# Fitting a helical minibinder to ribosomal protein bL17

A surface crowded with lysines and arginines poses an awkward problem: a binder has to cover the small nonpolar patches between them without burying charges unpaired. Here that surface belonged to bacterial large ribosomal subunit protein bL17, and the binder was a 71-residue helical miniprotein. All structures and binding effects described here were computed, not measured.

Target sequence: MAKYRKLGKTSDQRKALLRNQVTALLYKGKIVTTEARAKEVKKIAEGIIAKAVKEKDNFEEVTVKAKVAKKTADGKRVKEVVDGKKKTVYEEVDKTIKKDLPSRLHARREILKVLYPVVENNGKKSETKKVDLIDKLFTEIAPKYADRQGGYTRIIKVGPRKGDGAMEVVLELV

Starting binder: MDFRGEYEEILLEYLKYLAKNEEEYEMLKKALKALDEEKFVELVDEYQDDPFLAAEEFFDEVMKMKKKEEQ

Folding the sequences together gives this model.
Amino acid sequence: MAKYRKLGKTSDQRKALLRNQVTALLYKGKIVTTEARAKEVKKIAEGIIAKAVKEKDNFEEVTVKAKVAKKTADGKRVKEVVDGKKKTVYEEVDKTIKKDLPSRLHARREILKVLYPVVENNGKKSETKKVDLIDKLFTEIAPKYADRQGGYTRIIKVGPRKGDGAMEVVLELV
Amino acid sequence: MDFRGEYEEILLEYLKYLAKNEEEYEMLKKALKALDEEKFVELVDEYQDDPFLAAEEFFDEVMKMKKKEEQ
């Protein structure tokens, strides 16, 4: 009798793979993977998109007073010396920011359980910047599907891959 | 200051959702409230159009400091 509850890979490794693929799908718009993997990713991704479609507009705009760094014509921060220290010069402005209402915040939390952080660089490590993928979901992805009830992704068969012969597919946003 | 109070509330709402439990949230809340005004302004200025990124950056910095203290 086989008494192993554990397969050759840990459940943590499998969860990490699925989370990476869901993150890549939403960030890049498509991924290449096996058919079996694509079906799992599709279920997770479409659940996330549905949450985003439901909540994309559930925010209010709030005007706050903000201190914004002064910039030179080159876009560099203006600095001055105060008590022997270089300090960024700030100016006070009225700034309108988005404040999520409670259901939209809750959706962010649920989506964060799945998505990994995304960073970009322009070929240089020193120019790494964070990407708000959840905001991309709310503002760029979800609006495309506002009138759709499911079916946000599609699987396109490519063919058996070399090596193990598993069916290779493209999973992409519709 | 008016700017810090309202923006700080927004950051705290995001930090509550970033934290894994109430203990972690209270640690983050204490750290944010203890942040001096200059550092707070710098944090917010960098991510002014996206308070979630500001909260995430602050969260990451606090967790990085916690790891150092545990070594």

In the starting model, binder helix 1 ran from the target's strand residues Val64 and Ile97 to its helical Leu105 and Arg109. Helix 3 met target Lys67, Arg77 and Tyr90, while helix 4 lay against Arg108, Leu112, Lys130 and Asp132. Each mutant was made from and compared with the reference, the best design up to that point.

## The helix 3 contact with the target's strands

K16D/K20R/V41A came out behind the starting design in the prediction. Binder Val41 had rested against target Lys67 and Tyr90, whereas neither replaced lysine had a lasting partner. The mutant could not be placed reliably on the target. Alanine may have been too small to fill the valine's space, although the accompanying charge reversal could also have mattered.

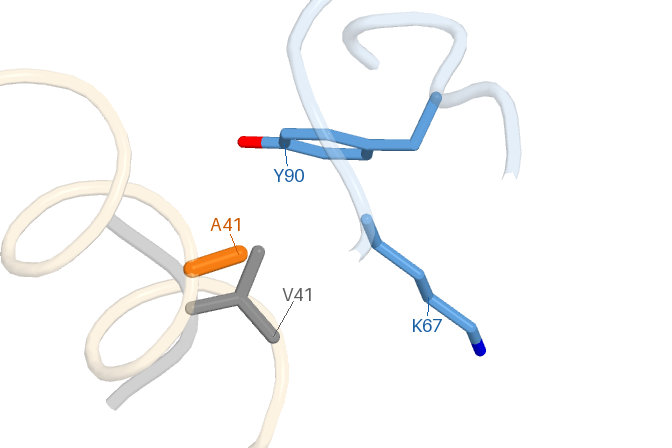
V41A beside target Lys67 and Tyr90, with the old side chain gray, the new one orange and target residues blue. In every panel, a dashed line is a polar contact in that particular model; the text follows the consensus of the predictions, so the two can differ.

V41Y/L53Y also fell behind in the prediction. Tyrosines replaced both that valine and binder Leu53, which had touched target Asp132, and no dependable binding mode emerged. Crowding at position 41 was a plausible cause, but the two replacements could not be judged separately.

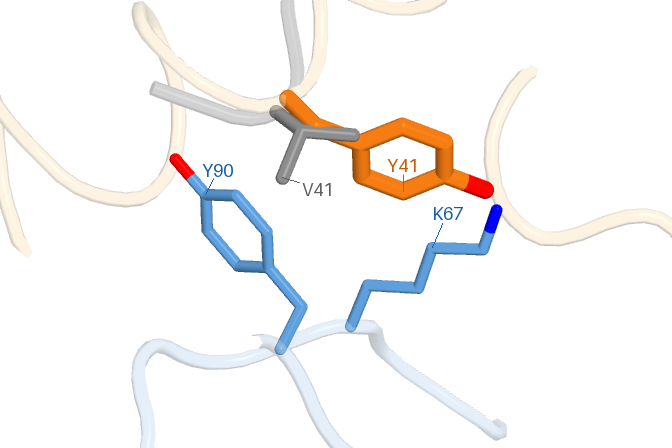
V41Y with target Lys67 and Tyr90.

## Packing along helices 1 and 4

The prediction put I10D/Y17T behind the reference. Binder Ile10 had lain along target Lys99, and binder Tyr17 against Leu105, His106 and Arg109. The shorter, polar replacements probably gave up packing at both sites, though the modelled complex was too uncertain to show it.

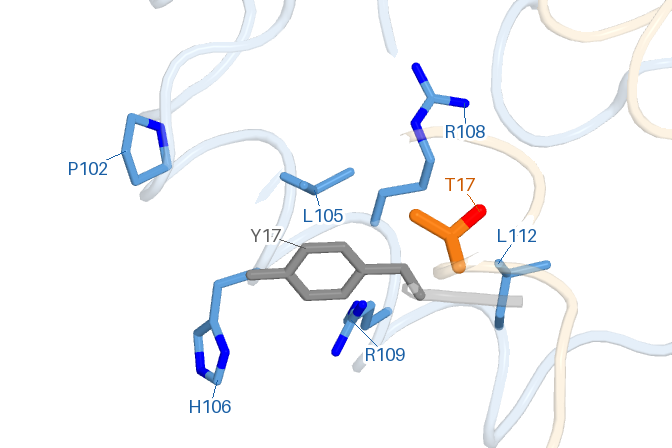
Y17T among target Leu105, His106, Arg109 and their neighbours.

I10M/L53F came out level in the prediction and was not kept. Binder Met10 reached target Ile97 as well as Lys99, and Phe53 spread across target Lys130, Val131 and Asp132, where leucine had met only the last. Other contacts came and went, and the broader coverage brought no net predicted benefit.

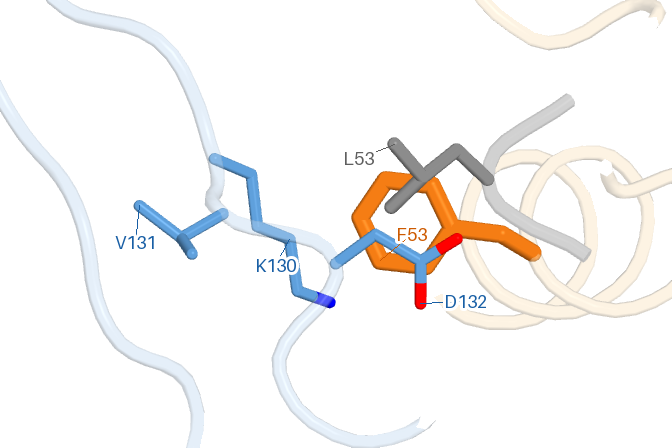
L53F against target Lys130, Val131 and Asp132.

With F3Q/F52G, the design dropped behind in the prediction. Binder Phe3 had covered target Lys65 and Ala66, and Phe52 had sat on target Arg108 and Leu112. Without these rings, the binder found no convincing placement. Either loss might have been responsible, and glycine could also have loosened helix 4.

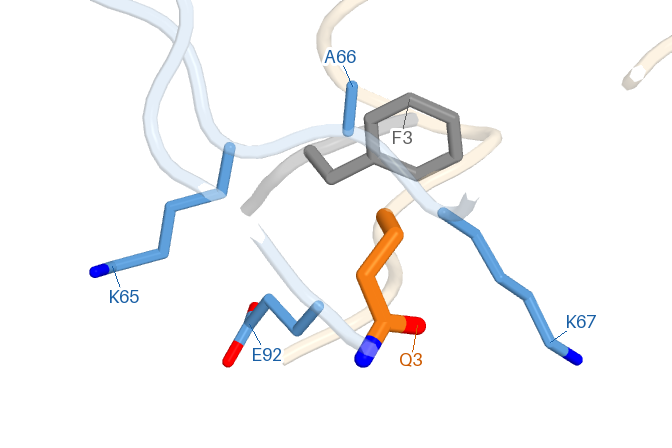
F3Q near target Lys65, Ala66, Lys67 and Glu92.

## Charged and nonpolar contacts across the binding face

D45E/D49N/L53F/E57I came out ahead in the prediction and became the reference. Binder Glu45 kept the salt bridge to target Arg77, while Asn49 gave up the one to Lys95. Phe53 again spanned target Lys130 to Asp132, and Ile57 traded a salt bridge with Lys130 for packing against it. Elsewhere, binder Glu13 and Glu46 paired with target Lys99 and Lys129, respectively.

A lysine's long hydrocarbon stem can accommodate nonpolar neighbours, so Phe53 and Ile57 may have worked together. L53F had already appeared in a level mutant, however, and no single replacement could take the credit.

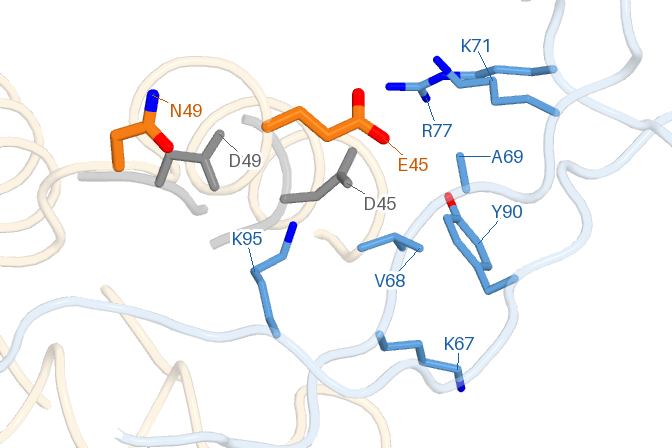
D45E and D49N with nearby target residues, including Val68, Ala69, Arg77 and Lys95.

G5A/E38I finished behind this new reference in the prediction. Binder Ile38 settled against target Tyr90, which the glutamate had only grazed along with Arg77, and Ala5 lost the glycine's faint contact with target Lys65. These contacts did not explain the setback; the loss of loop flexibility or of a negative charge might have.

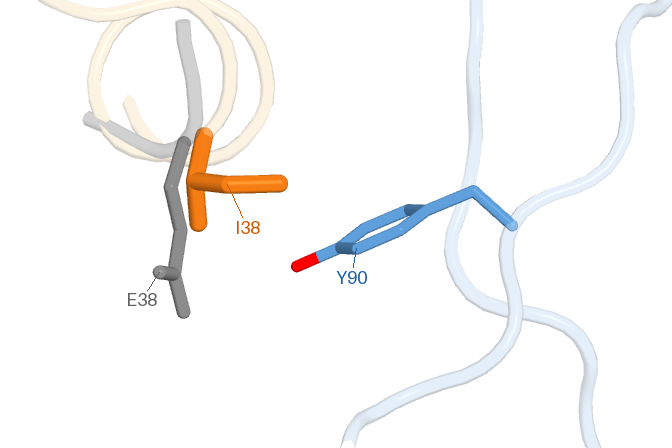
E38I beside target Tyr90, with the old binder superimposed on the new pose.

V41Y/E46Y/F53R landed far behind in the prediction. It altered three working contacts: binder Val41 on target Val68 and Tyr90, Glu46 with target Lys129, and Phe53 on the target's Lys130 loop. No trustworthy complex remained. Arginine may have been repelled by the loop's lysines, but this mutant also shared V41Y with an earlier one that had fallen behind.

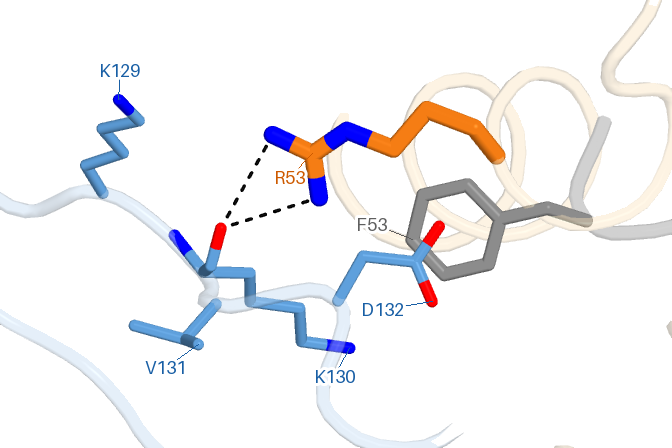
F53R at target Lys129, Lys130, Val131 and Asp132.

Y17E/Q48G/D60R came out far ahead in the prediction, and all three replacements were carried forward. Binder Glu17 preserved the tyrosine's packing on target Leu105 and Arg109 and added a salt bridge and a backbone hydrogen bond to that arginine. Gly48 surrendered a hydrogen bond to target Lys95. Arg60 reached target Pro117, whereas the aspartate had by then lacked a regular partner. Binder Tyr14 also regained its contacts with target Asp100.

Glutamate plausibly suited position 17 by offering both methylenes for packing and a complementary charge, and glycine may have eased the turn into helix 4. Their individual contributions remained unresolved.

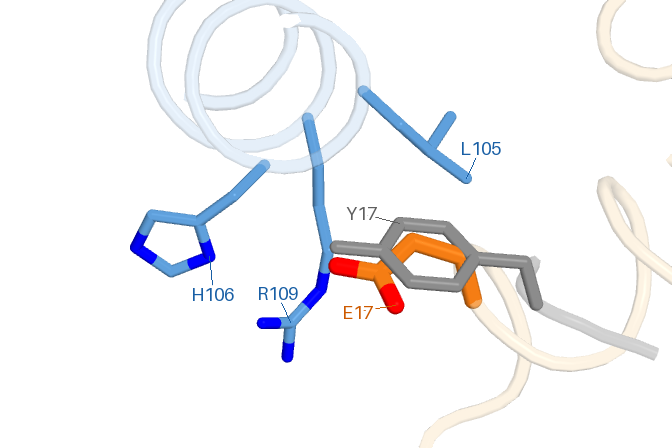
Y17E with target Leu105, His106 and Arg109.

## The interface rim and the surrounding scaffold

N21D/M27Y moved ahead in the prediction and became the reference. Neither binder position engaged the target consistently before or after, so direct contacts offered no explanation. Added negative charge or a better-supported binder fold could have helped.

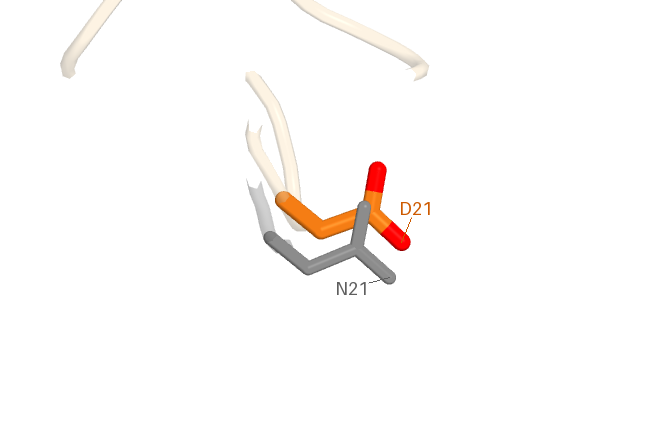
N21D on the binder, with no target residue close enough to draw.

The prediction placed R4M/L35M/E61A behind. Binder Arg4 had brushed target Lys65, Ala66 and Lys67, and methionine did not maintain that contact. Positions 35 and 61 had no regular partners in either design. Binder Phe52 lost its contact with target Arg109, hinting at an indirect shift in the fit.

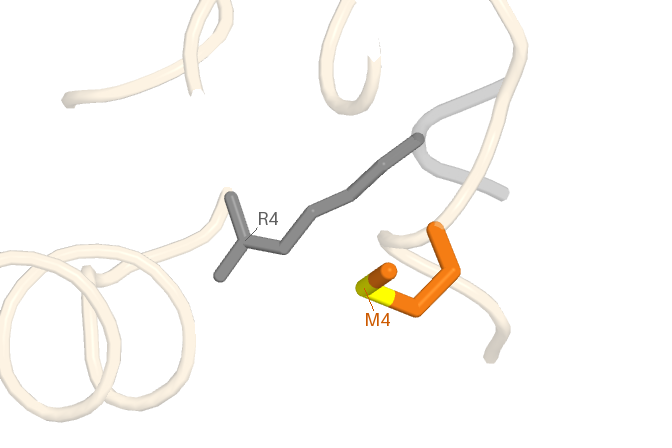
R4M with the old binder overlaid on the new pose and no target residue near enough to show.

E6L/E13V/E38T/E45R fell far behind in the prediction. Binder Glu6 had lain on target Val64 and hydrogen-bonded to the Lys65 backbone, and Glu13 had paired with target Lys99. Glu45 had engaged target Val68, Ala69 and Arg77, while Glu38 only skimmed Tyr90. The mutant had no reliable docking position. Removing four carboxylates and introducing an arginine opposite Arg77 probably spoiled the charge match.

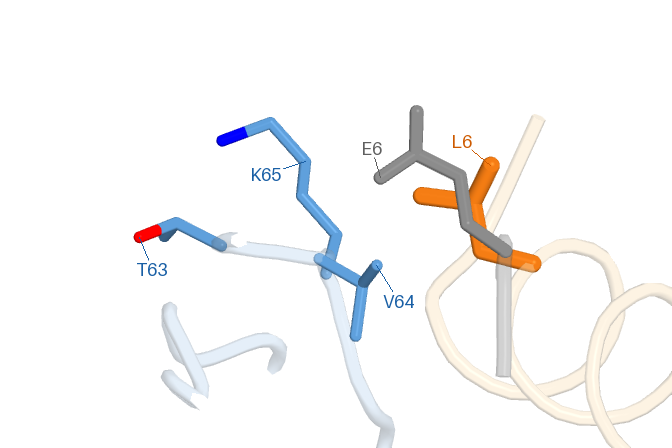
E6L near target Thr63, Val64 and Lys65, with the mutant laid onto the earlier design's pose.

I10V/K64E/K67R drew level in the prediction, leaving the reference in place. Binder Val10 touched target Ile97 instead of the isoleucine's Val64 and Lys99, suggesting some latitude in nonpolar shape there. The binder's own positions 64 and 67 made no persistent target contact in either design.

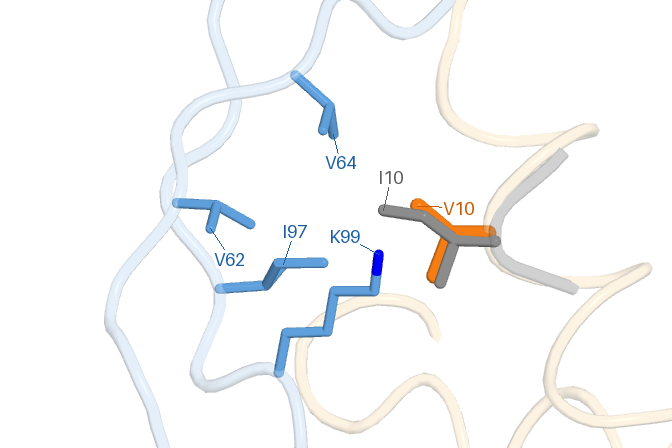
I10V among target Val62, Val64, Ile97 and Lys99.

A34E/D36E came out even with the reference in the prediction and was not retained. Neither site held on to the target before or after, and binder Tyr7 lost its packing on target Ile97. Extra negative charge was apparently not helpful everywhere.

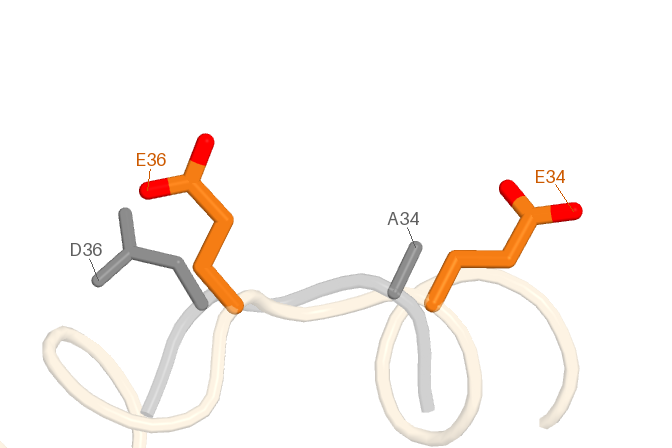
A34E and D36E, with no target residue within drawing range.

For F59K/E61A the prediction was again a tie, and the reference stood. Both binder positions remained without steady partners. Elsewhere, binder Glu42 gained a salt bridge to target Arg77 while Glu17 lost its packing on target Arg109, changes that may have offset each other.

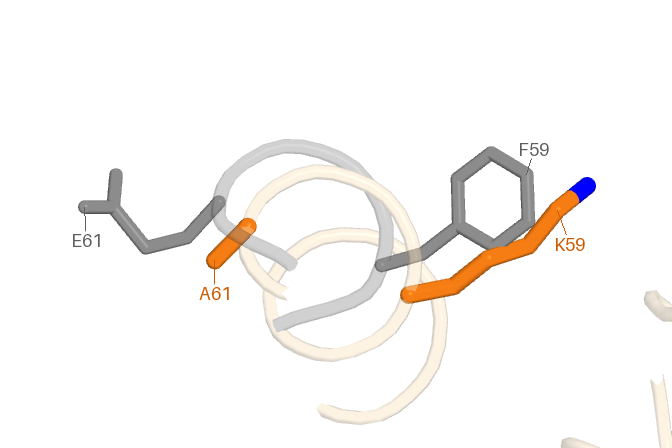
F59K and E61A, with no target residue close enough to appear.

## The whole interface

The best design carried Y17E/N21D/M27Y/D45E/Q48G/D49N/L53F/E57I/D60R. It came out far ahead of the start in the prediction, with a confidently modelled interface.

Final binder: MDFRGEYEEILLEYLKELAKDEEEYEYLKKALKALDEEKFVELVEEYGNDPFFAAEIFFREVMKMKKKEEQ

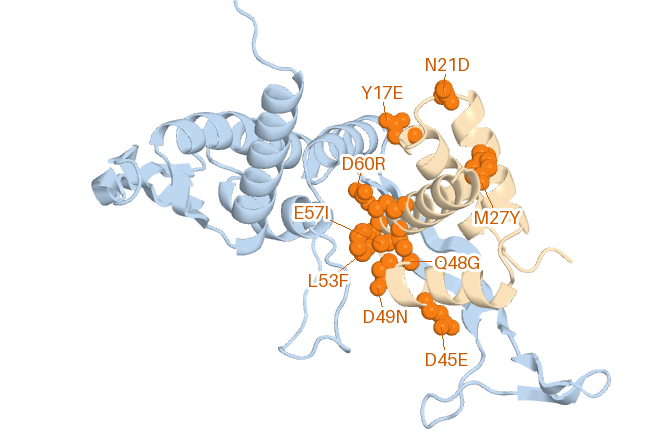
The final complex, with the target pale blue, the binder pale orange and side chains that differ from the start as orange spheres.

The predictions favored a binder with acidic side chains placed against specific partners: Glu13 at target Lys99, Glu37 at Lys67, Glu45 at Arg77 and Glu6 at the Lys65 backbone. Glutamate also suited binder position 17, although in the final model it met target Leu105, His106 and Arg109 through packing and hydrogen bonds rather than a salt bridge.

Between those charges, the favored designs kept nonpolar packing. An aliphatic residue at binder position 10 and a medium-sized valine at 41 lay on the target's strands, as did the rings of Phe3 and Tyr7. Binder Tyr14 and Phe52 covered the target helix bearing Leu105, Phe53 and Ile57 met its Lys130 loop, and the long Arg60 reached its Pro117.

Because replacements always came in groups, the cautions were inferences. The predictions argued against shrinking or greatly enlarging binder Val41, stripping the rings from positions 3 and 52, putting short polar residues at both 10 and 17, placing arginine at 45 or 53, and removing the glutamates that faced this basic surface.